Interviewer: The target is a winged helix-turn-helix domain-containing protein from Nitrobacteraceae, or possibly one domain of it: MTDHPCKGLGKAATNAFEAIAVNHQPHCSKVTLQRLLERGLIAREDRLMHFRDGLPPCRIAGYFVPLPVHYQWCTWASEQFGE

The starting binder is a nanobody, numbered sequentially rather than by an antibody scheme: EVQLVESGGGLVQPGGSLRLSCAASGRISSFNVVAWYRQAPGKGRELVAGINSAGRTIYADSVKGRFTISRDNAKNTLYLQMNSLRPEDTAVYYCAALEVRPRGGLGLGYRYKFYWGQGTLVTVSS

Modelled complex:
Amino acid sequence: MTDHPCKGLGKAATNAFEAIAVNHQPHCSKVTLQRLLERGLIAREDRLMHFRDGLPPCRIAGYFVPLPVHYQWCTWASEQFGE
Amino acid sequence: EVQLVESGGGLVQPGGSLRLSCAASGRISSFNVVAWYRQAPGKGRELVAGINSAGRTIYADSVKGRFTISRDNAKNTLYLQMNSLRPEDTAVYYCAALEVRPRGGLGLGYRYKFYWGQGTLVTVSS
């Protein structure tokens, strides 16, 4: 049996992890994001947002689930919700 | 309801190649992850390769460098190219799709659906 990557964490952390995993905006505190980062369950990448109207680009923080953690999550889901 | 149908399995010699296909009745691009799993006799089902909605791919360590997952959204088809096949790759291979949707609002969690195909047998033996 594969564990959910967030096993032992609270509902807020788990929901934020799942939102990030599906490329949705997480609805959580900065403390929750820091906890996920410290555990290696998400990683940060910044990107520049460009505007057509000549406005200077701005740096936007982005988060993603690292590939090994994503694999664990998918396997867990297959065991919970498959057949 | 989504249906997944695998094809391309068969008997091959060690070192050979096969290409598996999975035709989907729903839009394959709409799933959060689409993947190939396999199950050898007497063993549990394991993830072989996956591709997410952002196009990032995942491979089990045992198949890295030998297998390649791809999808063709226009044909609504997922592929697994298997090269340098070994007897240990013998298994029933399943196409799978994971749909994850919010339950209705922020903070309410997510609803999961996991779809399986019927499987296609791959046998690697001399």

Where does it sit?

Designer: On a largely helical surface. Its CDR2 loop lies by target F64, L67, H70 and Y71, and its framework meets target Y71, C74 and S78. CDR3 spreads across target E18, V22 and the stretch from W73 to G82. Every structure and binding effect described here is computed, and none is measured.

Interviewer: What does A54D, in CDR2, do?

Designer: This mutant ranks better than the start and becomes the incumbent, the design on which further replacements are made. The alanine has no consistent partner, and the aspartate only grazes target N23. Binder Y37 and N52 actually lose their packing against target S78 and H70, respectively, so the contacts don't explain the gain.

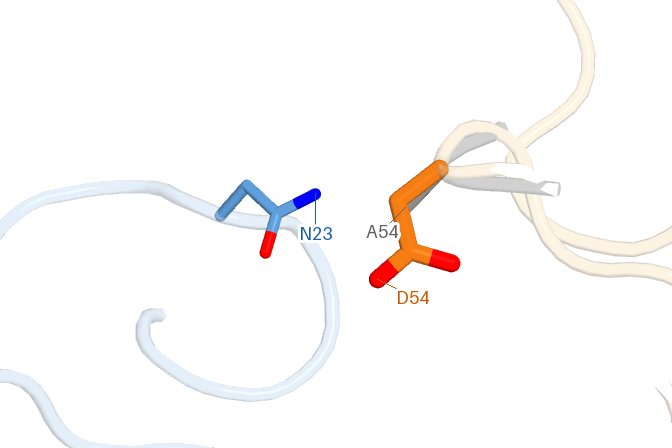
A54D beside target N23, with the old side chain gray, the new one orange and the target's residues blue. In every panel, a dashed line is a polar contact in that particular model; the discussion ignores those that don't recur across predictions.

Interviewer: And R56Y, in the same loop?

Designer: It scores far below the incumbent. The arginine only brushes target F64 and V65 here, and the mutant cannot be placed reliably on the target. A flexible, positive side chain may suit this spot more than a rigid ring, since R56 forms a salt bridge with target E45 in the starting design.

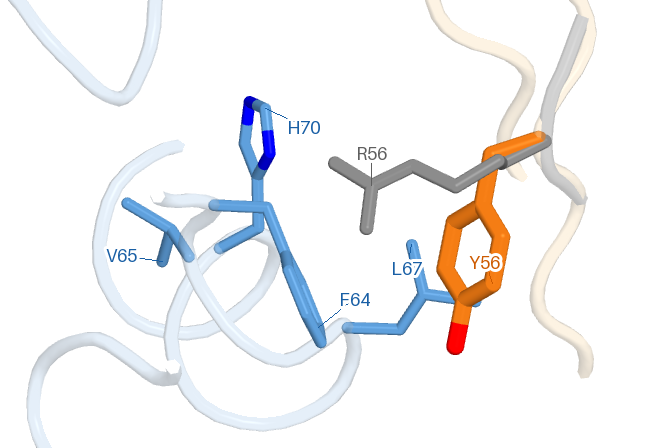
R56Y laid onto the incumbent's pose, near target F64, V65, L67 and H70.

Interviewer: How does L98W, in CDR3, fare?

Designer: It comes out behind in the prediction. Leucine rests against target W73 and A77, whereas tryptophan meets C74 instead. Binder Y112 also loses its packing with target E18, and binder F114 with target G82, although the salt bridge to target E45 returns. The larger ring probably unsettles its neighbours.

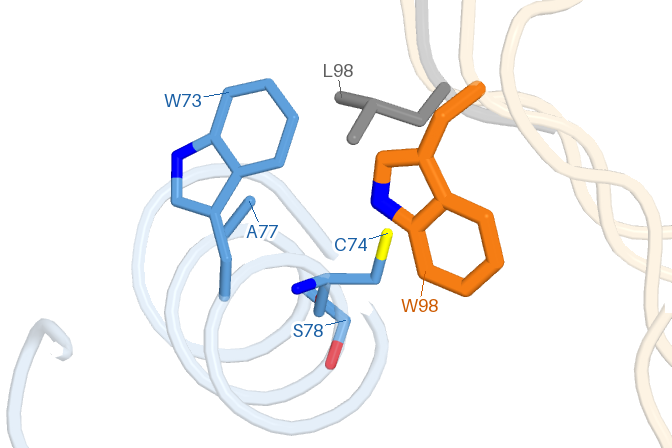
L98W with target W73, C74, A77 and S78.

Interviewer: What about V100Y, further along CDR3?

Designer: That mutant is predicted to bind far worse. Valine fits against target V22 and W73, and with tyrosine no dependable binding arrangement emerges. I infer that the space suits a compact hydrophobic group.

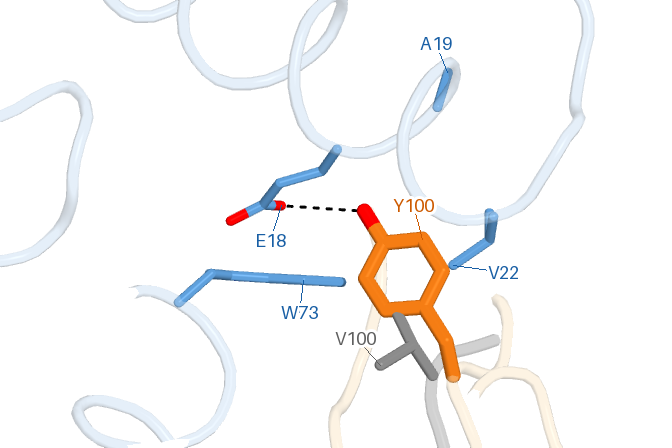
V100Y among target E18, A19, V22 and W73.

Interviewer: And G109H, also in CDR3?

Designer: It scores above the incumbent and is carried forward with D54. Histidine, like glycine, makes only glancing contact with target N15. However, the backbone of binder L108 gains a hydrogen bond to N15, and binder N52 again lies against target H70. Replacing a flexible glycine may help indirectly by steadying the loop.

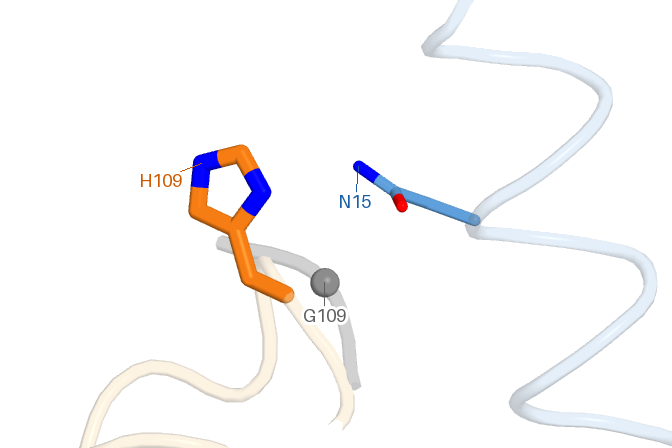
G109H next to target N15.

Interviewer: What happens with F114R, near the end of CDR3?

Designer: It ranks far worse. Phenylalanine covers target A77, S78, F81 and G82, while the arginine mutant has no trustworthy placement. That uncharged patch presumably welcomes an aromatic ring and offers little to compensate for burying a charge.

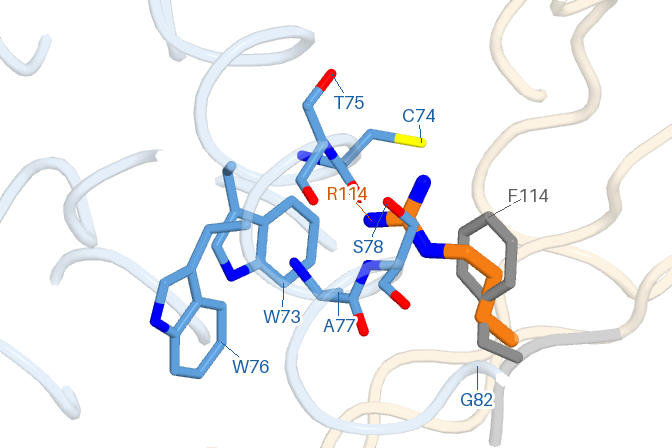
F114R laid onto the incumbent's pose, with target W73 through S78 and G82.

Interviewer: And the nearby replacement Y112P?

Designer: The prediction puts it far behind. Tyrosine hydrogen-bonds to target E18 and W73, and nestles against both as well as W76, A77 and F81. The proline mutant yields no convincing complex. Proline has neither the aromatic ring nor the hydroxyl, and it may also distort the loop's backbone.

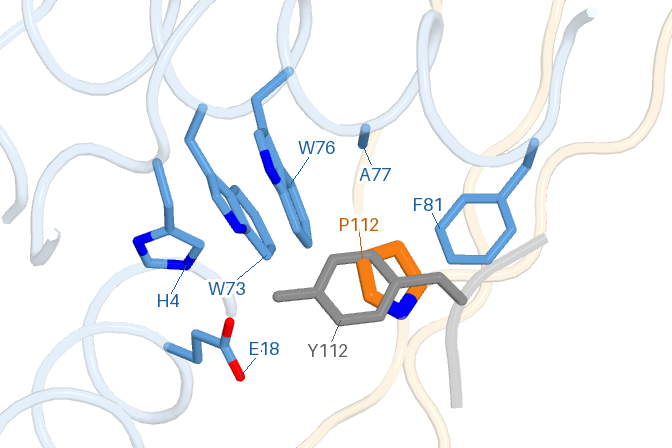
Y112P with target E18, W73, W76, A77 and F81.

Interviewer: What do N52T and I58F do together in CDR2?

Designer: The pair is predicted to bind far better, and both join the incumbent. Threonine stays against target H70 but gives up the asparagine's hydrogen bond to it, along with a backbone bond to target Y71. Isoleucine contacts target L67 and Y71, and phenylalanine extends that to H70 and C74.

In the framework, binder Y37 trades a hydrogen bond with target T75 for one with the backbone of C74, and regains S78. The backbone of binder L47 bonds to target Y71, while binder L98 loses its packing with target W73 and A77. Fuller coverage by the ring is a plausible reason, but neither replacement can be credited alone.

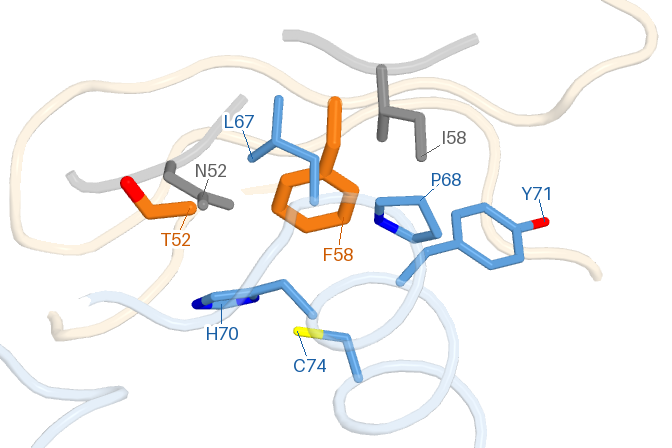
N52T and I58F with target L67, H70, Y71 and C74.

Interviewer: What about T52F on that design?

Designer: It scores far below the incumbent. Threonine touches only target H70, while phenylalanine also reaches L67 and C74. Binder P102 gains contact with target H24, but binder R56 comes away from target F64. The new ring may crowd a surface that binder F58 already occupies, so touching more residues need not mean fitting them well.

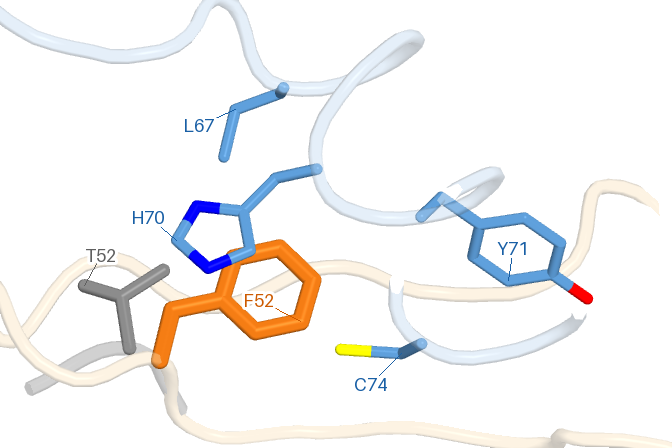
T52F with target L67, H70, Y71 and C74.

Interviewer: How does V100Y fare in this background?

Designer: It ranks far worse here too, this time with contacts to read. Tyrosine keeps target V22 and both touches and hydrogen-bonds to E18, but loses W73. Binder Y110 loses its packing with target E18, and binder S53 shifts from target A21 and V22 to N23. The new bond apparently cannot repay the disturbance from the extra bulk.

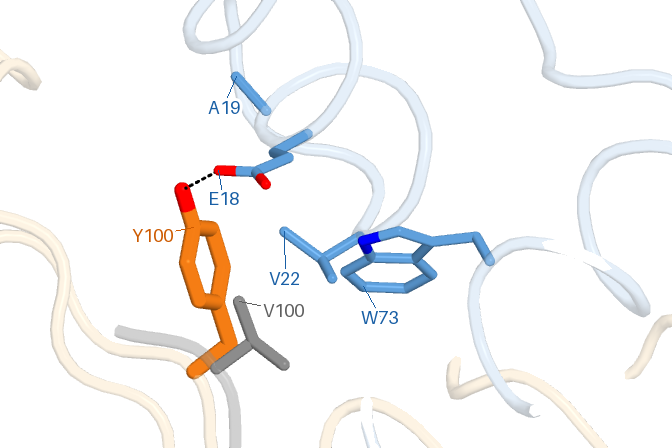
V100Y with target E18, A19, V22 and W73.

Interviewer: And L98T together with V100A?

Designer: That mutant comes out far behind in the prediction, and its position on the target is uncertain. In the incumbent, L98 only skims target A77, while V100 sits against target V22 and W73. Both replacements remove hydrophobic surface, which could leave a gap, though their effects can't be separated.

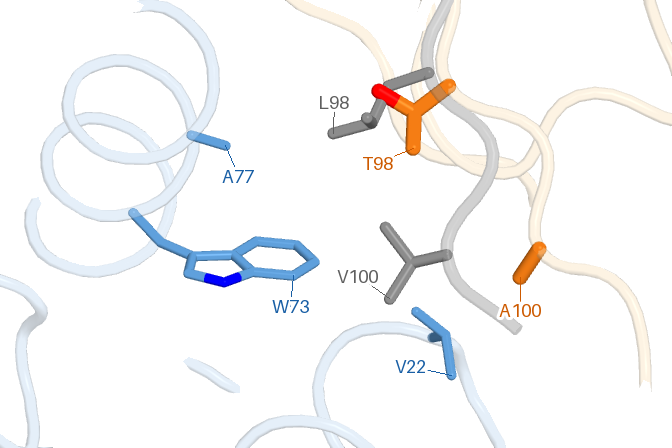
L98T and V100A laid onto the incumbent's pose, near target V22, W73 and A77.

Interviewer: Back in CDR2, what does F58T do?

Designer: It is predicted to bind far worse. Threonine hydrogen-bonds to the backbone of target L67, but of the ring's packing against L67, H70, Y71 and C74, only Y71 remains. Binder L47 and S53 lose contacts too, although R56 gains its salt bridge to target E45. This suggests that broad nonpolar coverage matters more here than added polar bonds.

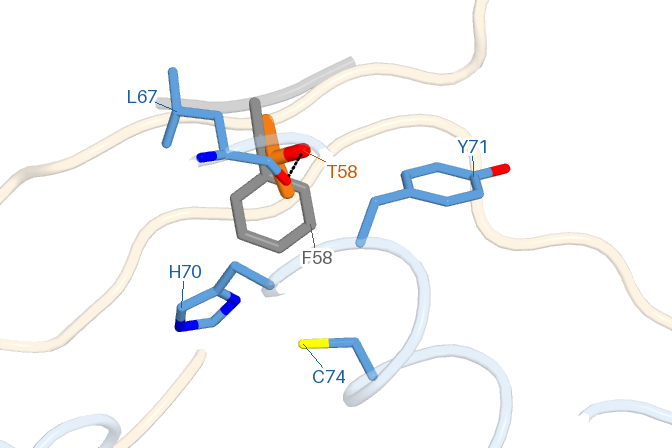
F58T with target L67, H70, Y71 and C74.

Interviewer: What about L108H with H109T, in CDR3?

Designer: They rank about level with the incumbent, which stays. Both original residues lightly touch target N15. In the mutant, H108 bonds to N15 through its backbone, and T109 grazes target K11 and N15. These side chains seem peripheral, and position 109 does not appear to need histidine specifically.

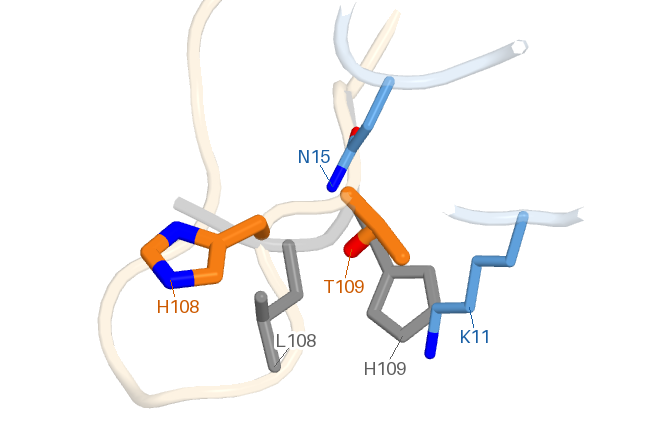
L108H and H109T near target K11 and N15.

Interviewer: And Y112F?

Designer: It scores far below the incumbent. Removing just the hydroxyl eliminates the hydrogen bonds to target E18 and W73. The ring still lies against those residues and F81, but no longer W76 or A77. Contacts shift elsewhere too, with binder L98 replacing V100 against target W73. The hydroxyl probably both supplies polar bonds and holds the ring in place.

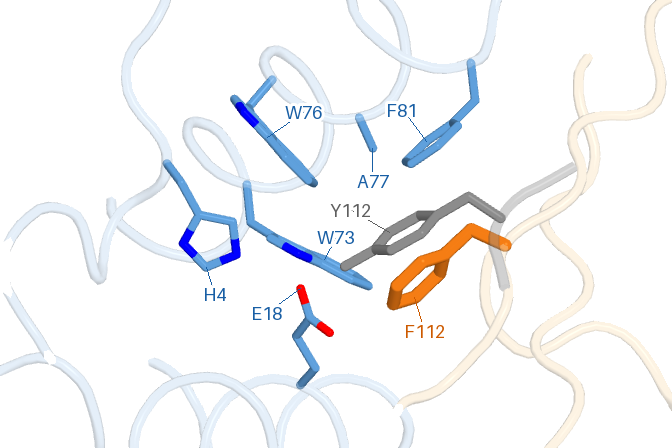
Y112F with target E18, W73, W76, A77 and F81.

Interviewer: How do T52N and S53N fare together?

Designer: They rank far worse. N52 keeps the contact with target H70 and adds a hydrogen bond to it. Serine at 53 bonds to the backbone of target A21 and rests against V22, whereas asparagine bonds to the backbone of V22 and to N23. Binder R56 swaps its bond with the backbone of target V65 for the salt bridge with E45. Smaller side chains may let CDR2 sit more snugly, but either replacement could be responsible.

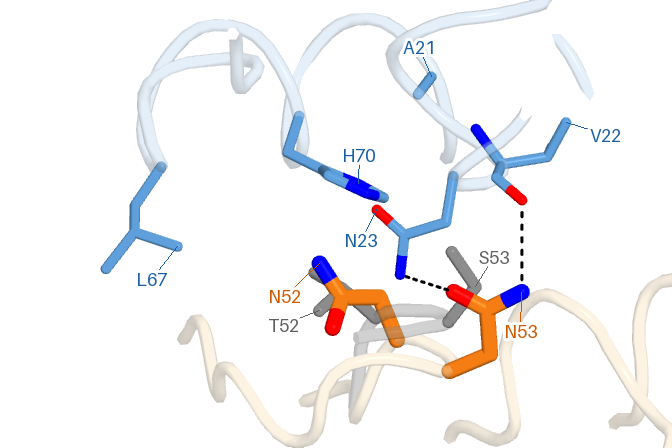
T52N and S53N with target A21, V22, N23 and H70.

Interviewer: And S53T with Y59S, both in CDR2?

Designer: The prediction comes out about even, so neither is kept. Threonine lies against target V22 and N23, without the serine's bond to A21. Position 59 only brushes target Y71 with either side chain. Binder P102 and Y110 gain packing with target H24 and V22, respectively, which may offset the lost bond.

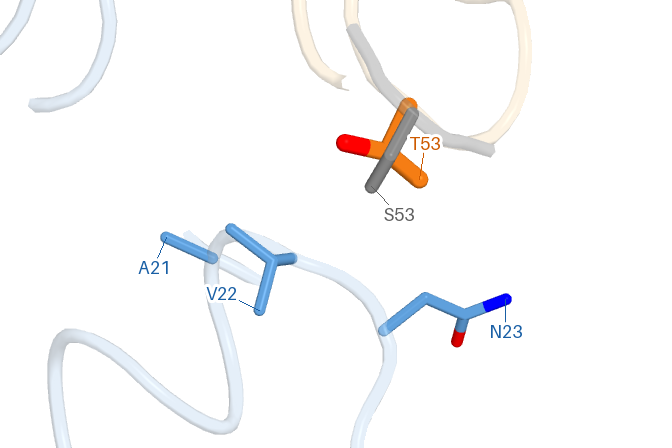
S53T beside target A21, V22 and N23.

Interviewer: Which design is best overall?

Designer: The one carrying N52T, A54D, I58F and G109H. It ranks far better than the start, and its interface is predicted with confidence: EVQLVESGGGLVQPGGSLRLSCAASGRISSFNVVAWYRQAPGKGRELVAGITSDGRTFYADSVKGRFTISRDNAKNTLYLQMNSLRPEDTAVYYCAALEVRPRGGLGLHYRYKFYWGQGTLVTVSS

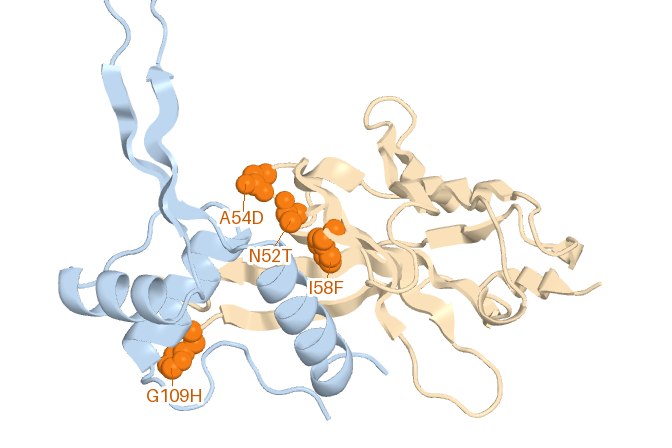
The whole final complex, with the target pale blue, the binder pale orange and the side chains that differ from the start as orange spheres.

Interviewer: So what does this target want from a binder?

Designer: The predictions favor aromatic side chains at particular places. Binder 112 wants tyrosine, with its hydroxyl bonded to target E18 and W73. Phenylalanine suits binder 114, over target A77 and F81, and binder 58, across target L67, H70, Y71 and C74.

Beside those rings they favor compact residues: valine at binder 100, threonine at 52, and serine or perhaps threonine at 53. Binder R56 is worth retaining, and framework Y37, L47 and W116 support the modelled interface, though no mutant probes them. Binder 59, 108 and 109 look more tolerant, although histidine ranks above glycine at 109, as aspartate does above alanine at 54.

The predictions argue against large rings at binder 52, 56, 98 or 100, shrinking 98 and 100 together, a small polar residue at 58, arginine at 114, and losing the hydroxyl at 112. An extra hydrogen bond seems to count for little when it costs the packing around it.